Minibinder designs against a Planktothrix pentapeptide repeat protein

Target, a pentapeptide repeat-containing protein from Planktothrix sp., or possibly one domain of it: MLTLIRTNLVEAKLEGADLLGANLQKANLRGANLKGADLSSANLIEADLSGADLRDTKFHSTTLRKANLKGADLSWSDLYQAFLEEAQFNNANLLNANLNNAKLEGTNFCGAIMPDGQKGKC

Starting binder: MKMTHELLGGEIIPLKELLDSVSAYKEGKKIEDIEAYKKLKSEENKEEFENIVKSFAKNPDVFEKLKEN

Folding the sequences together gives this model.
Amino acid sequence: MLTLIRTNLVEAKLEGADLLGANLQKANLRGANLKGADLSSANLIEADLSGADLRDTKFHSTTLRKANLKGADLSWSDLYQAFLEEAQFNNANLLNANLNNAKLEGTNFCGAIMPDGQKGKC
Amino acid sequence: MKMTHELLGGEIIPLKELLDSVSAYKEGKKIEDIEAYKKLKSEENKEEFENIVKSFAKNPDVFEKLKEN
């Protein structure tokens, strides 16, 4: 299991990275390029992904509890069965993302572009 | 932009130094002989450093991508 707890990866170039099951708790990924990465089963509790490029990223069963995703581009991402409790998607782009079976208690979508293209409620 | 890793005991290591340590470990150097390891002040940080280096060695895709940053 790759361990990157509390790692500062601001603007890291990680396109297509194999992060399956990685521990990224509290990692700083602000503005990182993660387009097409596999983050399935990863732990991103309290991670900062604000402004990250997350297009086409896999988040199957990923734990994003309390993660900061403000302004991130998650278009076409797959969040199937992700744990999104209290995650912040303010102003994020989720167009065509898959949120099926995700856990959404307390999730903030204010200003986001939702999977169907409608704006998230504030 | 300077990437770093903060160990649980509060010491901060530049990511490049961590990745260079992974390279040395993959080439057969003992963890205890790696300079970055020897500089750490606490046994907690030394144990964490060892665990991180070994975890990178088992994950070559991310290791190689980060080396290019």
């Amino acid at each position: 299991m790759l361990t990157l707890i509390r790692t500062n990866l601001v603007e890291a170039k990680l396109e297509g990275a194999d992060l399956l099951g990685a521990n990224l708790q509290k990692a700083n990924l602000r503005g990182a390029n993660l387009k097409g990465a596999d983050l399935s089963s990863a732990n991103l509790i309290e991670a900062d992904l604000s402004g990250a490029d997350l297009r086409d990223t896999k988040f199957h069963s990923t734990t994003l509890r309390k993660a900061n995703l403000k302004g991130a581009d998650l278009s076409w991402s797959d969040l199937y069965q992700a744990f999104l409790e209290e995650a912040q998607f303010n102003n994020a782009n989720l167009l065509n993302a898959n949120l099926n079976n995700a856990k959404l208690e307390g999730t903030n979508f204010c200003g986001a572009i939702m999977p169907d293209g409608q704006k998230g409620k504030c | 932009m300077k990437m770093t890793h903060e160990l649980l005991g509060g010491e901060i290591i530049p990511l490049k130094e961590l990745l260079d340590s992974v390279s040395a470990y993959k080439e057969g150097k003992k963890i205890e002989d790696i300079e970055a390891y020897k500089k750490l002040k606490s046994e907690e940080n030394k144990e964490e450093f060892e665990n991180i280096v070994k975890s990178f060695a088992k994950n070559p895709d991310v290791f190689e991508k980060l080396k290019e940053n």

All structures and effects on binding described here come from computation, not from experiment.

Design 1. The starting binder, the first parent, takes three edits: histidine 5 to arginine, phenylalanine 56 to tyrosine and asparagine 69 to aspartate. His5 hydrogen-bonds to target Ile5 and Thr7, Phe56 rests on target Leu2 and Leu4, and Asn69 meets target Ala12 and Lys13. The design is predicted to bind far worse. No reliable pose emerges, and the edits cannot be judged separately.

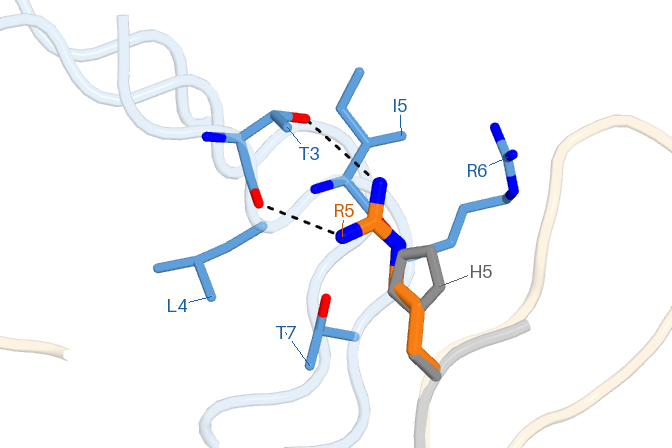
Histidine 5 to arginine beside target Ile5 and Thr7, with the old side chain gray, the new one orange and target residues blue. Here and below, any dashes link polar atoms that lie close in one sampled model; the discussion ignores those that don't recur across predictions.

Design 2. Methionine 3 goes to tryptophan, valine 62 to methionine and lysine 65 to tyrosine. Met3 covers target Asn8, Leu9 and Ala12; Val62, target Leu2 and Leu19; Lys65, target Leu14 and Ala17. The result ranks far worse. Its placement is uncertain, perhaps because three bulkier side chains crowd the interface.

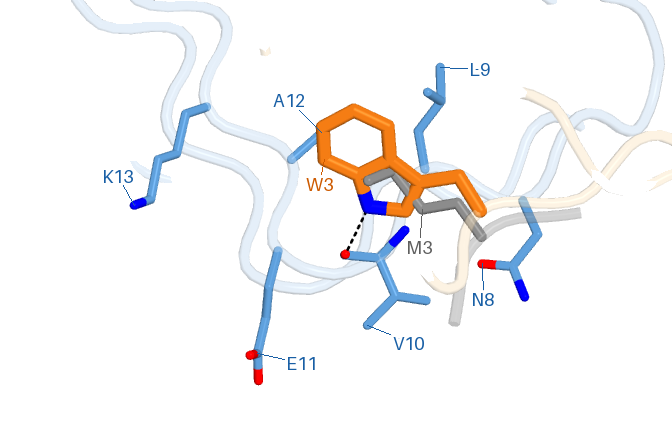
Methionine 3 to tryptophan near target Asn8, Leu9 and Ala12.

Design 3. The edits are lysine 2 to arginine and phenylalanine 56 to asparagine. Lys2 only grazes target Asn8, while Phe56 lies against two target leucines. By the model, binding is far less likely. There is no dependable pose; a small polar group facing leucines is the likelier culprit, though it is not tested alone.

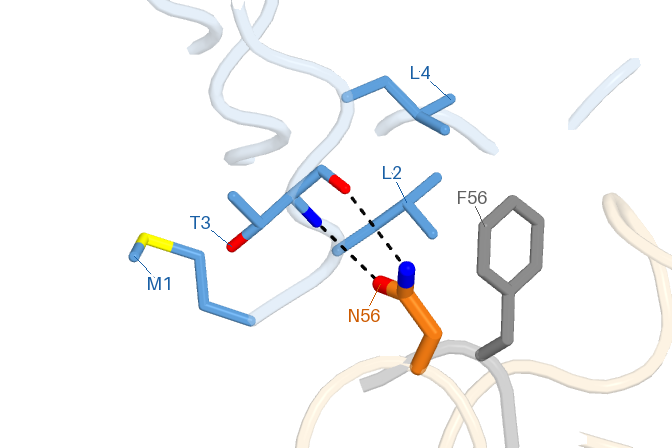
Phenylalanine 56 to asparagine near target Leu2 and Leu4.

Design 4. Serine 55 changes to leucine and valine 62 to histidine. Both touch target Leu2; Ser55 also hydrogen-bonds to the target's Thr3 backbone, and Val62 meets its Leu19. This pair ranks far worse. The model cannot settle on a pose. Losing the hydroxyl or putting a polar ring among leucines could each be responsible.

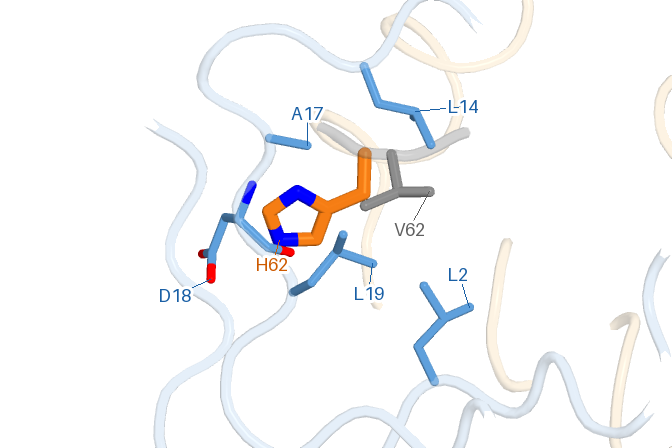
Valine 62 to histidine, with the variant laid onto the parent's pose, near target Leu2 and Leu19.

Design 5. The single edit is lysine 65 to valine, in the binder's fourth helix, where lysine lies across target Leu14 and Ala17. Predicted binding is far worse. Val65 reaches only Leu14, binder Asp61 loses its hold on target Asp18 while their like charges sit close, and binder Ser55 leaves target Leu2. Lysine's long hydrocarbon stem probably supplies packing that valine is too short to match.

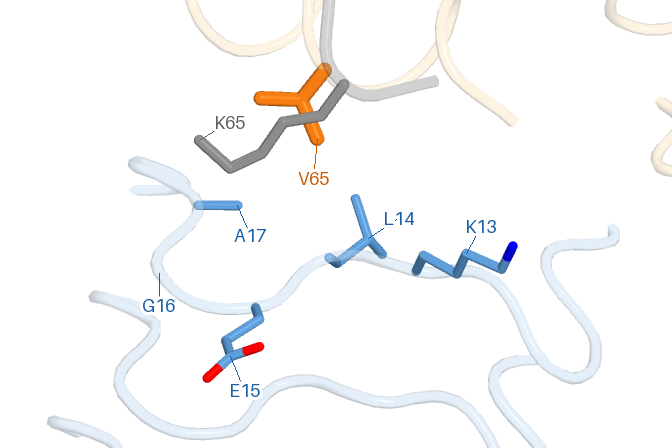
Lysine 65 to valine beside target Leu14 and Ala17.

Design 6. Methionine 1, at the binder's N-terminus and without steady target contact, changes to glutamate. The design is predicted to bind better and becomes the parent. Glu1 forms a salt bridge with target Arg30 and leans on target Val10, while binder Glu6 gains a backbone hydrogen bond with target Arg6. The new charge pair plausibly anchors a loose end.

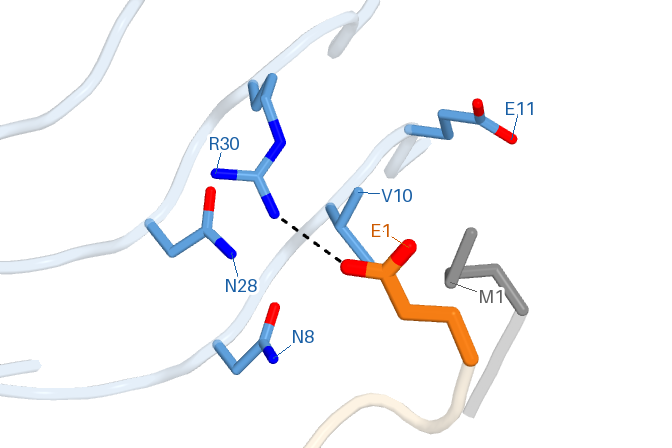
Methionine 1 to glutamate near target Val10 and Arg30.

Design 7. Leucine 15 goes to phenylalanine, lysine 65 to arginine and asparagine 69 to arginine. Leu15 brushes target Thr7 and Leu9, Lys65 spans target Leu14 and Ala17, and Asn69 hydrogen-bonds to the target's Lys13 backbone. The combination ranks far worse. Phe15 packs more closely and Arg65 adds a bond to the target's Glu15 backbone, but Arg69 makes only glancing contact and binder Met3 leaves target Ala12. The losses may outweigh the gains.

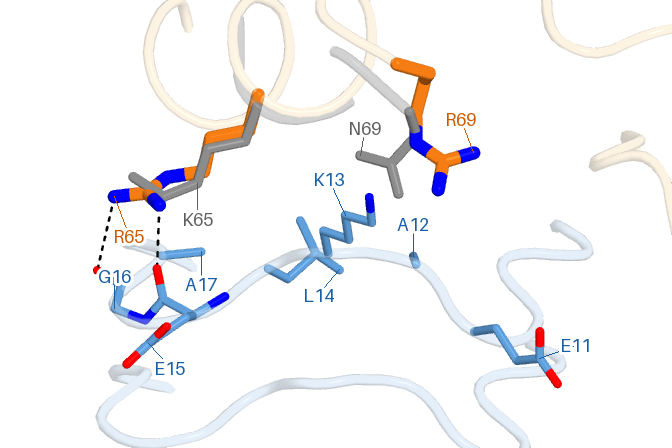
Lysine 65 to arginine and asparagine 69 to arginine along target Ala12 through Ala17.

Design 8. Serine 55 changes to phenylalanine, replacing the third-helix residue that touches target Leu2 and bonds to the target's Thr3 backbone. The model finds this far less likely to bind. Phe55 lies on target Met1 and Leu2, without the hydrogen bond. Binder His5 and Glu6 lose their bonds to the target backbone, and binder Asn59 leaves Leu2. The site seems to need a small polar side chain.

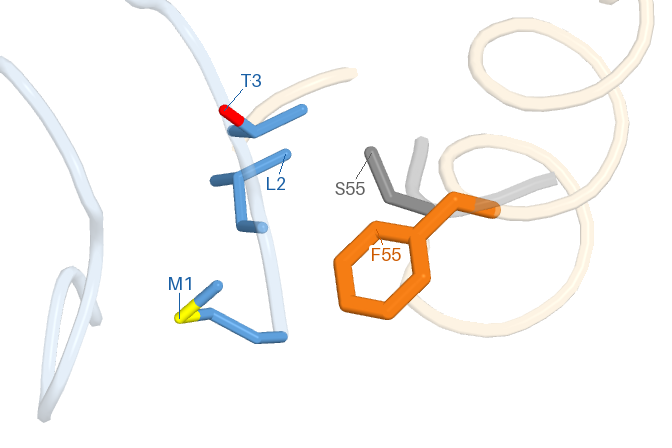
Serine 55 to phenylalanine beside target Met1, Leu2 and Thr3.

Design 9. The edits are glutamate 1 to aspartate and aspartate 61 to lysine. Glu1 engages target Val10 and Arg30, and Asp61 packs against target Asp18 and bonds to its backbone. The design is predicted to bind far worse. Neither new residue keeps steady contact, and binder Glu6 loses its backbone bond, although binder Lys65 gains one to target Glu15. Asp1 may be too short, and Lys61 forms no salt bridge despite the nearby target acid.

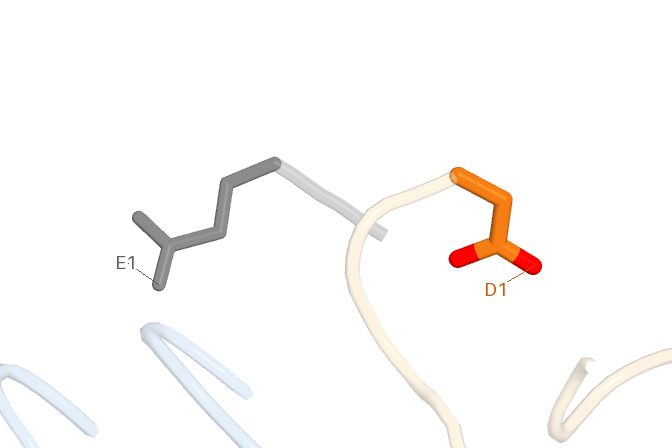
Glutamate 1 to aspartate, with the parent laid onto the new pose and no target residue close enough to draw.

Design 10. Valine 62 becomes lysine and asparagine 69 becomes glutamate. Val62 sits against target Leu2 and Leu19, and Asn69 against target Ala12 and Lys13. Binding is far less likely, by the model, and no trustworthy pose is found. Burying a charge among leucines would be costly, but the edit at 69 may also contribute.

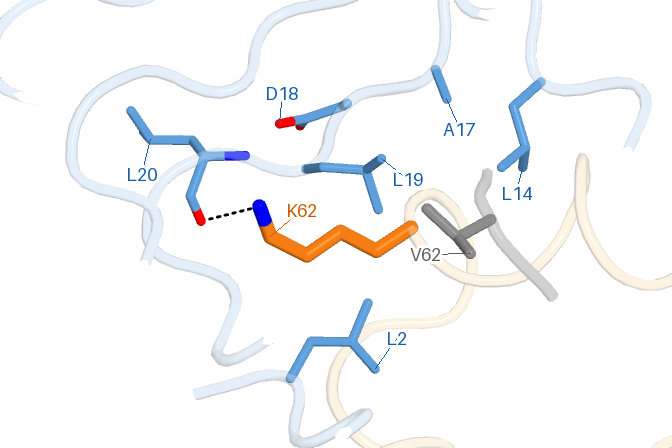
Valine 62 to lysine near target Leu2 and Leu19.

Design 11. Leucine 15 to phenylalanine is now tried alone, at the first-helix position that skims target Thr7 and Leu9. It ranks worse. The ring packs on both, but binder His5 and Glu6 lose their bonds to the backbone of target Ile5 and Arg6. Extra bulk may push the binder's strand away from the target.

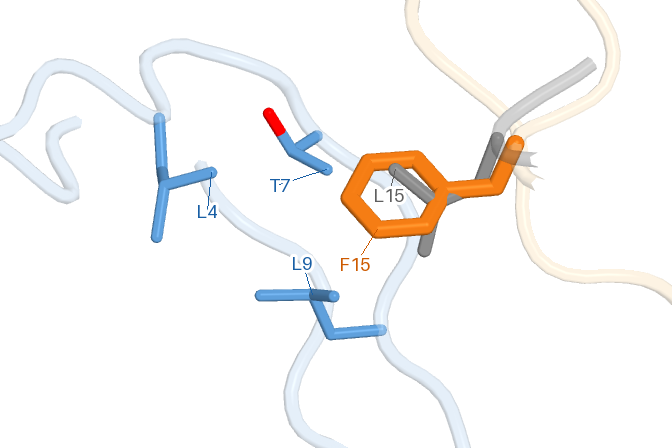
Leucine 15 to phenylalanine beside target Thr7 and Leu9.

Design 12. Isoleucine 52 goes to serine and serine 55 to phenylalanine. Ile52 rests on target Thr3, whose backbone Ser55 hydrogen-bonds. The pair is predicted to bind far worse. Ser52 hardly reaches Thr3, and the losses of design 8 recur despite a salt bridge from binder Glu6 to target Arg6. A smaller neighbor apparently does not rescue Phe55.

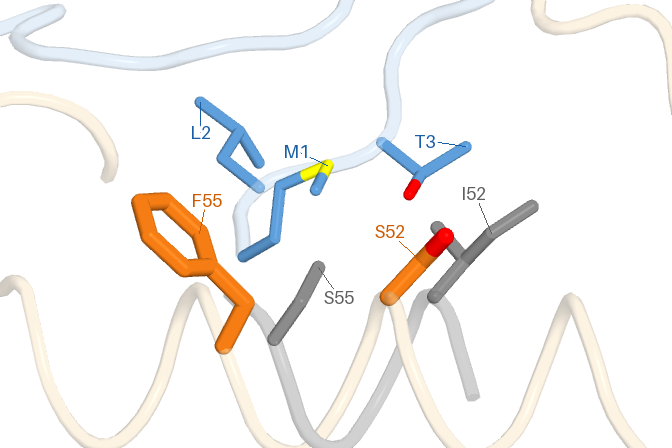
Serine 55 to phenylalanine and isoleucine 52 to serine near target Met1, Leu2 and Thr3.

Design 13. The edits are lysine 26 to leucine, alanine 36 to serine and glutamate 68 to lysine, all at helical positions without steady target contact. The design ranks better, and all three carry forward in the new parent. The replacements make no steady contact either, so the contacts do not explain the gain.

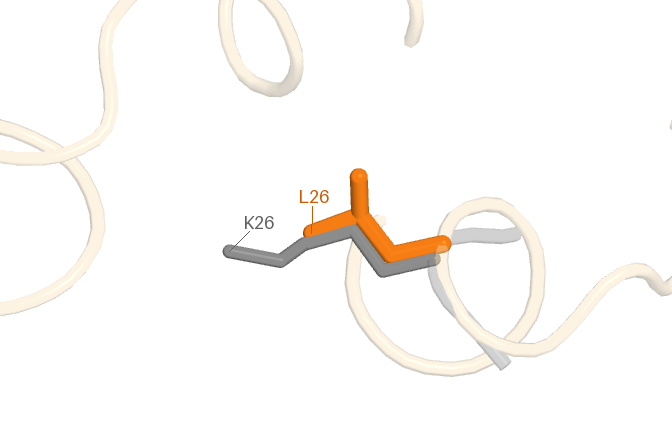
Lysine 26 to leucine, with no target residue close enough to draw.

Design 14. In the binder's strand, threonine 4 changes to serine and histidine 5 to glutamine. Thr4 pairs backbone to backbone with target Asn8, and His5 bonds to target Thr7 and the Ile5 backbone. By the model, this design is more likely to bind, and it takes over as parent. Those bonds all survive, Gln5 also packs against Thr7, and binder Glu6 settles on target Arg6. Flexible glutamine may fit more snugly than a ring, though Ser4 could share the credit.

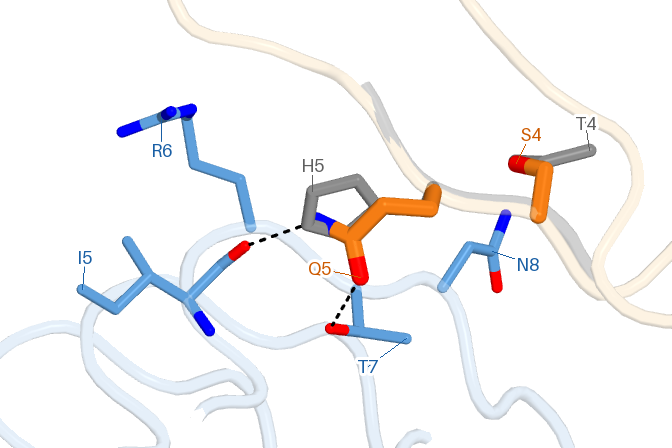
Histidine 5 to glutamine and threonine 4 to serine along target Ile5 through Asn8.

Design 15. Phenylalanine 56, which covers target Leu2 and Leu4, changes to leucine. Predicted binding is about the same, and the parent stays. Leu56 touches the same two residues, suggesting that hydrophobic packing matters here and an aromatic ring is optional.

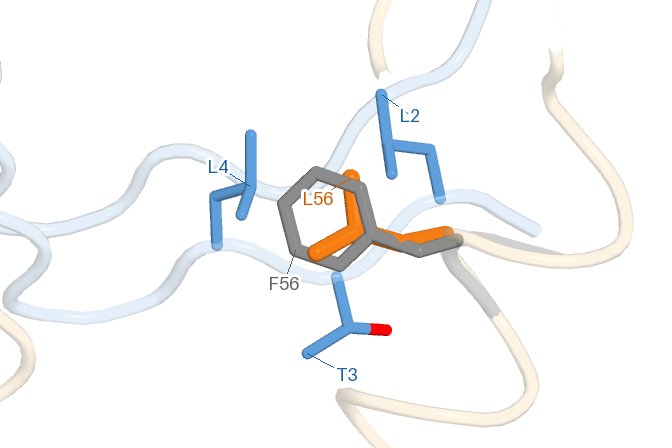
Phenylalanine 56 to leucine beside target Leu2 and Leu4.

Design 16. Glutamine 5 goes to arginine, leucine 8 to arginine and asparagine 69 to isoleucine. Gln5 bonds to target Ile5 and Thr7, Leu8 rests on target Arg6, and Asn69 holds target Ala12 and Lys13. The design ranks far worse. Arg5 keeps those bonds and adds one to the target's Thr3 backbone, but Arg8 puts a positive charge beside Arg6, binder Glu6 stops packing there, and Ile69 has no steady contact. Repulsion and the lost C-terminal contact are both plausible causes.

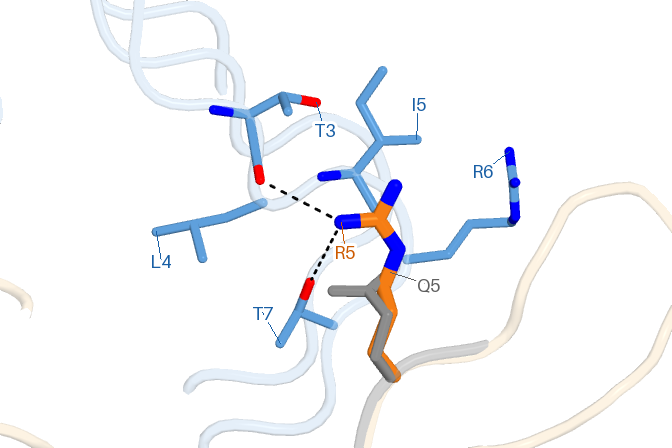
Glutamine 5 to arginine along target Thr3 through Thr7.

Design 17. The edits are serine 4 to aspartate and leucine 7 to alanine. Ser4 pairs with the target's Asn8 backbone, while Leu7 just brushes target Arg6. This version is predicted to bind far worse. The pose shifts: Asp4 loses contact, Ala7 still grazes Arg6, and binder Glu1 releases target Asn8, Val10 and Asn28. Binder Ile52 and Lys65 find new contacts with target Leu4 and Glu15. Aspartate is a poor strand former and may undo the pairing, but neither edit is isolated.

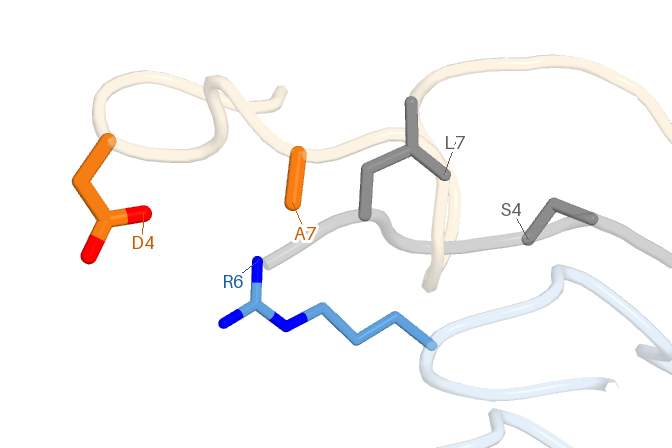
Serine 4 to aspartate and leucine 7 to alanine, with the parent laid onto the new pose, near target Arg6.

Design 18. Lysine 65 changes to methionine and asparagine 69 to tyrosine. In this parent, Lys65 touches target Ala17, while Asn69 meets target Ala12 and bonds to the Lys13 backbone. The model makes binding less likely. Met65 covers target Leu14 and Ala17, and binder Glu6 gains backbone bonding with target Arg6. However, Tyr69 only packs on Lys13, and binder Asp61 leaves target Asp18. The lost hydrogen bonds at this end may cost more than the design gains.

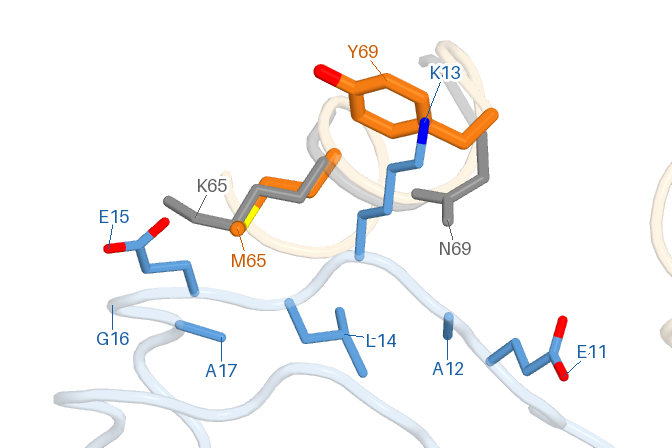
Lysine 65 to methionine and asparagine 69 to tyrosine along target Ala12 through Ala17.

Design 14 is the best overall, ranking far better than the start, with a confidently predicted interface. It carries Glu1, Ser4, Gln5, Leu26, Ser36 and Lys68.

Final binder: EKMSQELLGGEIIPLKELLDSVSAYLEGKKIEDIESYKKLKSEENKEEFENIVKSFAKNPDVFEKLKKN

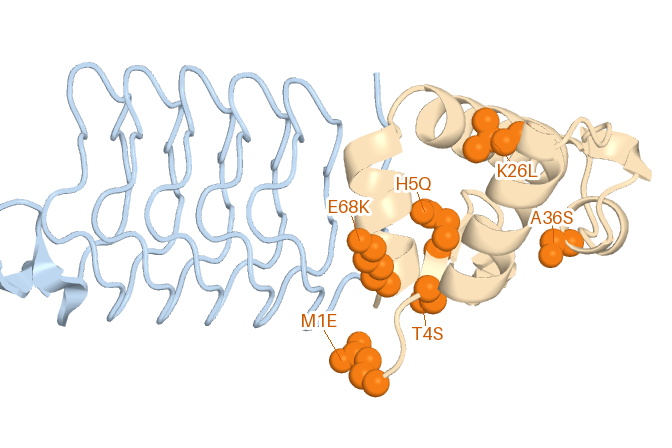
The final complex, with the target pale blue, the binder pale orange and side chains that differ from the start as orange spheres.

The predictions favor a binder that pairs a short strand with target Ile5 through Asn8, using a small neutral residue at binder position 4 and a hydrogen-bonding one such as glutamine at 5. Acidic side chains suit the target's arginines: binder Glu1 reaches Arg30, and binder Glu48 pairs with Arg6.

The target's Leu2, Leu4, Leu9, Leu14 and Leu19 call for moderate hydrophobic side chains, supplied by binder Met3, Phe56 or Leu56, Val62 and Leu66. A long side chain at binder position 65 reaches target Ala17. Around this patch, the model favors compact polar residues, with binder Ser55, Asp61 and Asn69 bonding to the backbone of target Thr3, Asp18 and Lys13.

The clearest things to avoid, since each ranks worse alone, are phenylalanine at binder position 15 or 55 and valine at 65. Combined edits argue more tentatively against polar residues at 56 or 62, aspartate at 1 or 4, positive charge near target Arg6, and replacing binder Asp61 or Asn69.